# A nanobody against phosphoribosylanthranilate isomerase

The surface covered by this nanobody was a patchwork of loops and helices, where hydrophobic side chains lay among charged ones and stretches of exposed backbone. It belonged to N-(5'-phosphoribosyl)anthranilate isomerase from Xylella fastidiosa. Every structure and binding outcome here was computed, and nothing was measured.

The target sequence: MNIPPYRTRIKFCGMTRVGDVRLASELGVDAVGLIFASGSSRLLTVSAACAIRRTVAPMVNVVALFQNNSADEIHTVVRTVRPTLLQFHGKEEDAFCRTFNVPYLKAIPMAGAEAKRICTRTLYLKYPNAAGFIFDSHLKGGTGQTFDWSRLPIDLHHPFLLAGGITPENVFDAIAATVPWGVDVSSGIELQPGIKDGDKMRQFVEEVRRADGRRQFGVA

The starting nanobody: EVQLVESGGGLVQPGGSLRLSCAASGFTFSNRDVIGWVRRAPGKGEELVARISRSYDHTSYADSVKGRFTISADISKNTAYLQMNSLRVEDTAVYYCARRHIDYGSPERATVYWGQGTLVTVSS

Modelled complex:
Amino acid sequence: MNIPPYRTRIKFCGMTRVGDVRLASELGVDAVGLIFASGSSRLLTVSAACAIRRTVAPMVNVVALFQNNSADEIHTVVRTVRPTLLQFHGKEEDAFCRTFNVPYLKAIPMAGAEAKRICTRTLYLKYPNAAGFIFDSHLKGGTGQTFDWSRLPIDLHHPFLLAGGITPENVFDAIAATVPWGVDVSSGIELQPGIKDGDKMRQFVEEVRRADGRRQFGVA
Amino acid sequence: EVQLVESGGGLVQPGGSLRLSCAASGFTFSNRDVIGWVRRAPGKGEELVARISRSYDHTSYADSVKGRFTISADISKNTAYLQMNSLRVEDTAVYYCARRHIDYGSPERATVYWGQGTLVTVSS
């Protein structure tokens, strides 16, 4: 029987500065996210993204995030920034997401009344070519409290990442409650939008690794 | 072959209690498992009512059942339980046990198993 070590993957999203990306790489995160969705306070030009791309360490994934961008915009990013994964955060359909010949992650909103109605079978039929999903949860009460586990379906067998309201203070509990493939953090490790806090980045990674240490190889 | 078999359903009055059991065969519950109870009422979709993560001994509940339902597991009996107290007519449903097992050998990274369900009817 092949029993590899379980390890929660870490994605730092909304990266805008070379120094923050260099630190993320040194901390051993699995992915960095670069945002091309208009209206985001973390939006990058292609030229800024290329500068960041050049500093990403080997074996760290570069995820380009889109929200209802045109195919031409996405093709330009794919050709010039050369991301290893795409992330679609809008109403994009599977057929559209597939056209760029890069594996994609689909973001699924988990907040509000629509989250209560998510059927995993319908989801997998809608996005049969997604490499994985990002489930965006948010904190009840809005003060750094843990998010509502009852909204996440039990029958998720495709790789998924948890996102939304994740912080160094709650990521251990988020992992314990949901047992995800990975976690995705943006504002929870920031000083201000688009500017990461090195101490929060380190703390976040430490907390994820602490959760993984609890889980390794038959630990009761 | 892996099976989950639910039992303990039946007819109960409002305010009453039931204890549902989910017996596993063909495997042993492990630290890689997330075990949940899902219910489906007539004309309604699925609702995850309770979940236990074996790795972390962490439980969580739907708002509709908090304070009334308790999930637990007995490793020695290879069985998970749902203790249902202060039952309401709205709790009438077929209750299913589900197991999400982390499976690095699968392209999907997890395998999900379902029981056949047990009917709970809450009626005055």

Numbering ran sequentially along each chain, with no antibody scheme. Each design was built on the best one so far, the incumbent.

## The CDR loops and the target's two ends

Judged against the starting nanobody, Y56I/Y104W conferred greatly diminished predicted binding. In CDR2, Tyr56 had rested against target helix residues including Phe172, Ala176 and Arg214, and hydrogen-bonded to the backbone of Ala211. In CDR3, Tyr104 had covered the target's Pro4, Pro5 and Tyr6. The variant could not be placed reliably on the target, and neither replacement could be blamed alone.

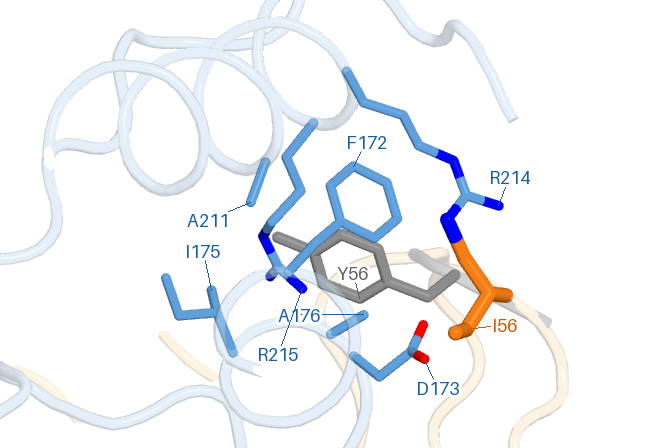
Y56I near target Phe172, Ala176, Ala211 and Arg214, with the old side chain gray, the new one orange and target residues blue. In every panel, a dashed line is a polar contact in that particular model; a bond that most other predictions lack is treated as absent in the text.

For R32N/Y104F/R109Y, the computed verdict was strongly favorable. Binder Arg109 had touched target Pro159 and Trp181. Tyrosine kept both, added His157, His158, Phe160 and Pro180, and hydrogen-bonded to the backbone of Val179. Binder Phe104 shifted onto target Tyr6, Arg7, Trp181 and Arg215, while Asn32 in CDR1 stayed peripheral.

Aromatic rings plausibly suited this ring-rich patch, although the three replacements shared the credit. This design became the incumbent.

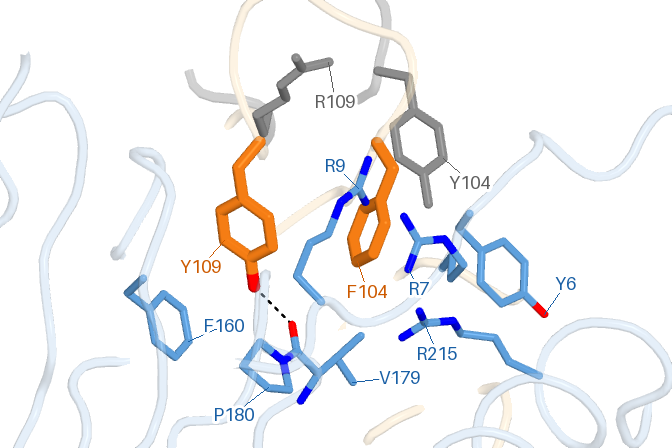
Y104F and R109Y among target Tyr6, Arg7, Phe160, Val179, Pro180 and Arg215.

Once S55G/I102V was added, binding was expected to increase. Binder Ser55 had leaned on target Arg215, which glycine only grazed, and Val102 kept isoleucine's contact with target Val179. Elsewhere, binder Asn31 gained a hydrogen bond to the backbone of Arg215, and the backbone of binder Phe104 gained one to target Arg9. Smaller side chains may have let the loops settle. Both replacements were carried forward into the new incumbent.

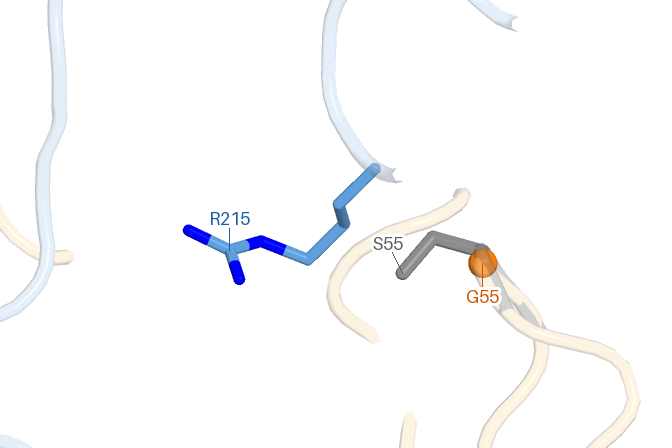
S55G beside target Arg215.

## The target loop around His157

Upon N32D/R100L, the complex was predicted to form far less readily. From CDR3, Arg100 had hydrogen-bonded to the backbone of target Pro153, Ile154, Leu156 and Thr178. Leucine, whose side chain has no donors, simply lay against His157. Binder Asp32 turned a hydrogen bond with target Arg215 into a salt bridge, apparently too little compensation.

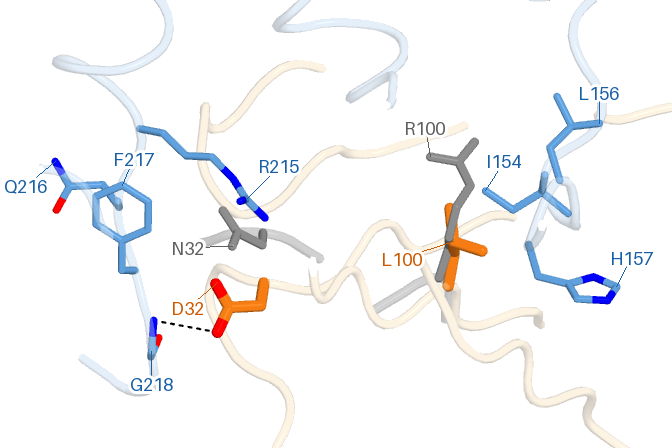
R100L and N32D with target Ile154, Leu156, His157, Arg215 and Gly218.

When R51S/D103V/A110H was introduced, we saw much looser modelled binding. Arg51 in CDR2 had reached the backbone of target Ala177, whereas serine made no lasting contact. In CDR3, Val103 lost aspartate's faint touch on target Tyr6 and Trp181, while His110 kept the backbone pairing with target His157 and added packing. Losing arginine's reach may have mattered, but these contacts did not fully explain so large a drop.

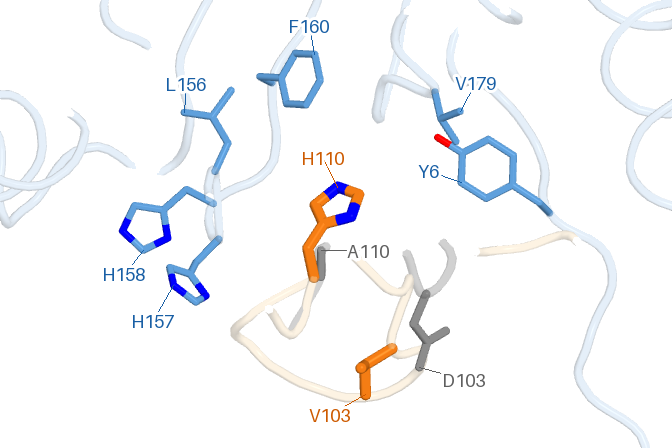
A110H and D103V near target Tyr6, His157, His158 and Val179.

Compared with the incumbent, H58Y/F104Y/E108R conferred essentially no change in predicted binding, and it was not kept. Binder Tyr58 covered target Ala176 and Ala177 as histidine had. Binder Tyr104 gave up target Thr8, Arg9 and Val179 but hydrogen-bonded to the backbone of Pro180. Binder position 108 only skimmed the His157 loop, which probably made its charge reversal tolerable. The bond from binder Arg51 to Ala177 also vanished, suggesting that it was dispensable.

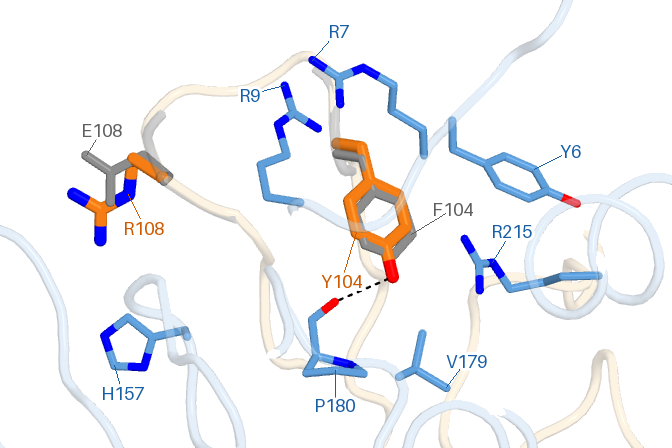
F104Y and E108R with target Tyr6, Arg7, Arg9, His157 and Pro180.

## The helix face and the patch around Trp181

Looking at S53Y/G55W/Y109H, the predicted verdict was strongly unfavorable. In CDR2, Tyr53 traded serine's hydrogen bonds to the backbone of target Ala176 and Ala177 for packing, and Trp55 lay along target Arg214 to Gln216. Binder His109 lost target His157, Phe160, Pro180 and the bond to Val179. Added bulk seemed a poor substitute for those interactions.

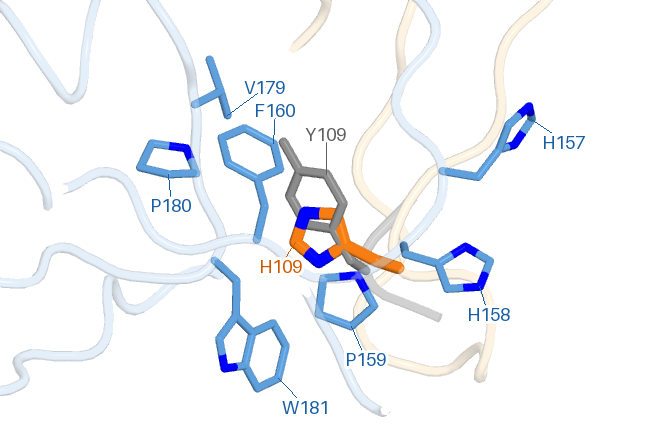
Y109H against target His157 to Phe160 and Val179 to Trp181.

With Y56Q/H58I, binding was expected to fall far below the incumbent's. Binder Gln56 scarcely reached the target helices, losing tyrosine's broad packing and its hydrogen bonds to Ala211 and Arg215. Binder Ile58 still covered target Ala176 and Ala177. That made the missing tyrosine the likelier cause, consistent with the earlier design containing Y56I.

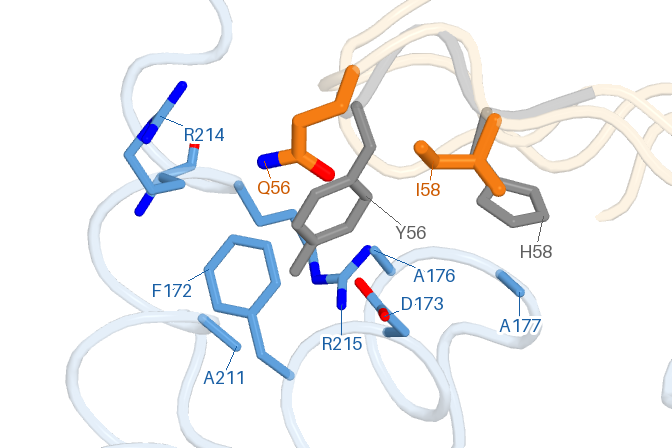
Y56Q and H58I facing target Phe172, Ala176, Ala177, Ala211 and Arg215.

After I35F/Y109L, the modelled complex formed much less readily. Position 35 in CDR1 hardly met target Ile154 with either side chain. Binder Leu109 retained only target Pro159 and Trp181, without the bond to Val179. Hydrophobicity alone, it appeared, could not replace a flat ring tipped with a hydroxyl.

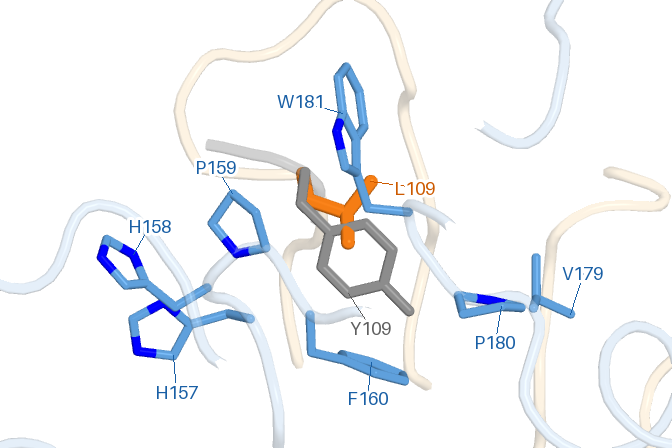
Y109L beside target Pro159, Phe160, Val179 and Trp181.

Introducing I35T/S53N/P107G gave looser predicted binding. Binder Asn53 kept the bond to the backbone of target Ala176 but lost the one to Ala177. Binder Thr35 remained marginal, and Gly107 lost proline's light touch on target Pro159. Nearby, binder Phe104 let go of target Arg7, Arg9 and Val179, perhaps because glycine made CDR3 more flexible.

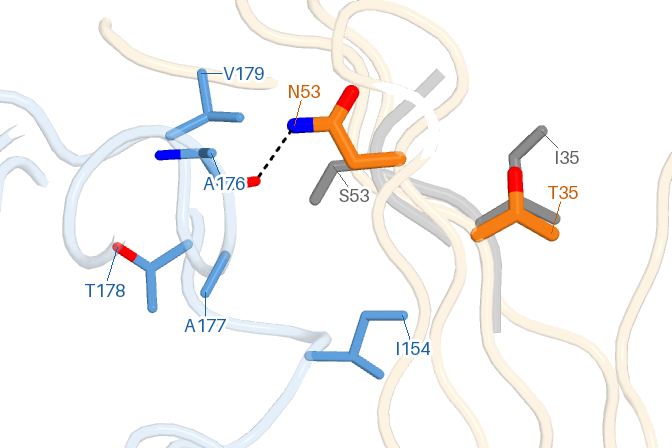
S53N and I35T with target Ile154, Ala176 and Ala177.

Set against the incumbent, N31D/Y109L conferred sharply diminished computed binding. In CDR1, Asp31 moved its packing and hydrogen bond from target Arg215 to Gln216, and binder Leu109 held only target Trp181. Leucine had now accompanied large losses with different partners, which strengthened the case for tyrosine without isolating it.

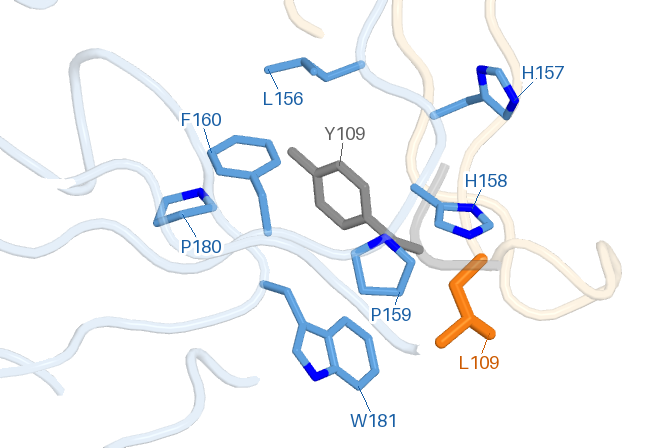
Y109L near target His157, Pro159, Pro180 and Trp181.

## The target backbone beneath CDR3

For H58M/R100S, the modelled verdict was unfavorable. Binder Met58 kept target Ala176 and Ala177 and added Asp173. Binder Ser100 only brushed target Ile154 and Leu156, and arginine's hydrogen bonds were gone. Serine can donate such a bond, but it was presumably too short to bridge these stretches of backbone.

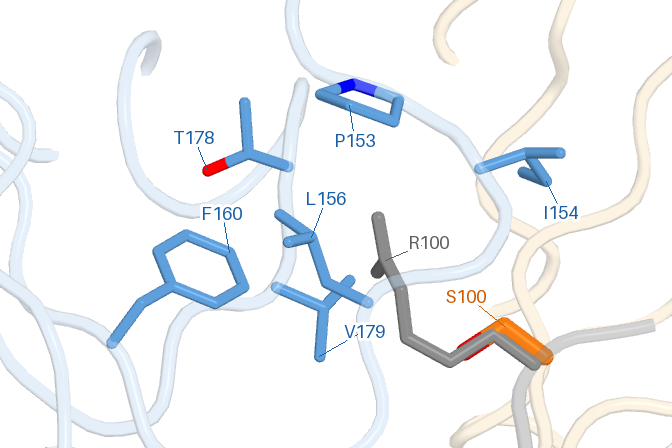
R100S among target Pro153, Ile154, Leu156 and Thr178.

Once S53F/Y109G was in place, binding was expected to decrease steeply. Binder Phe53 rested on target Val179 and forfeited serine's hydrogen bonds. Binder Gly109, with no side chain, left the target's Pro159 and Trp181 nearly untouched. Either loss could have contributed.

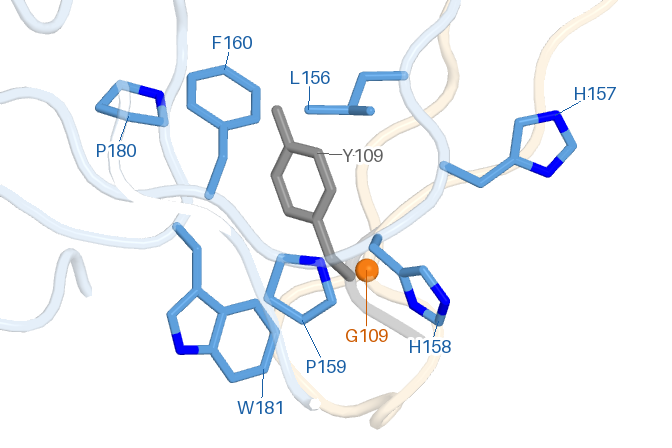
Y109G beside target His157, Pro159, Phe160 and Trp181.

Upon N31Y/H58F/Y109W, the complex was predicted to form less readily. Binder Tyr31 spread along target Arg215 to Gly218, and binder Phe58 added target Asp173. Binder Trp109 preserved most of tyrosine's packing but lost target His157 and the bond to Val179. The decline was milder than in the other designs that replaced Tyr109, as though a large ring were a partial substitute.

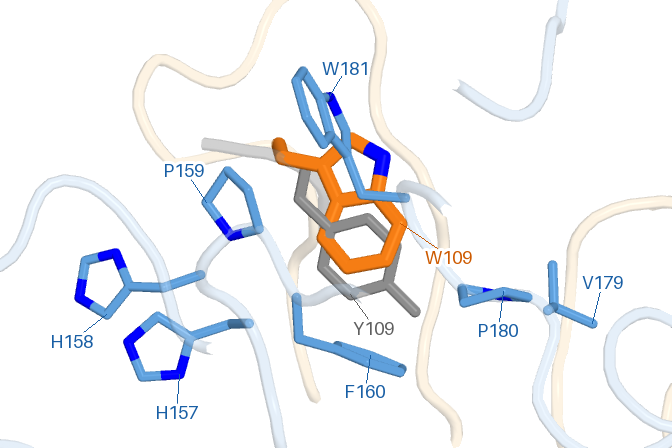
Y109W against target His157 to Phe160 and Val179 to Trp181.

## The whole interface

The best design overall combined R32N/Y104F/R109Y with S55G/I102V. It had a confidently modelled interface and ranked far above the start in predicted binding.

Its sequence: EVQLVESGGGLVQPGGSLRLSCAASGFTFSNNDVIGWVRRAPGKGEELVARISRGYDHTSYADSVKGRFTISADISKNTAYLQMNSLRVEDTAVYYCARRHVDFGSPEYATVYWGQGTLVTVSS

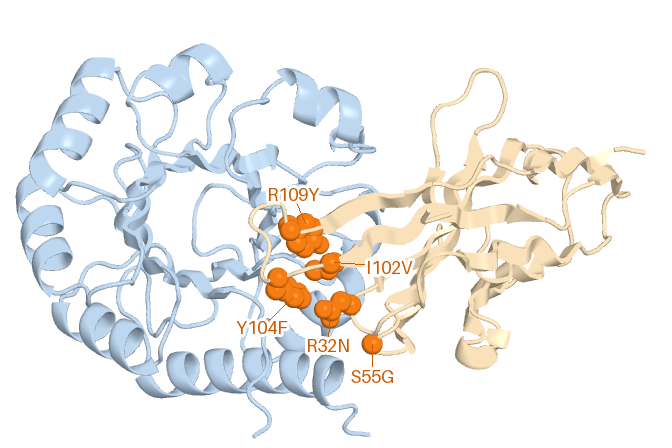
The final complex, with the target pale blue, the binder pale orange and side chains that differ from the start as orange spheres.

So what did this target want? The predictions favored binder side chains that combined packing with hydrogen bonds to the target's backbone, notably Tyr56 against the helices and Tyr109 against Pro159 and Trp181. They also favored a long donor, arginine, at binder position 100 and a small polar serine at 53. Phenylalanine or tyrosine served at 104, and the small Gly55 and Val102 were favored as a pair.

Binder positions 58 and 108 looked more forgiving. With the caution that replacements always came in groups, the predictions argued against removing Tyr56 or Tyr109, shortening Arg100 or enlarging Ser53, even when new contacts appeared elsewhere.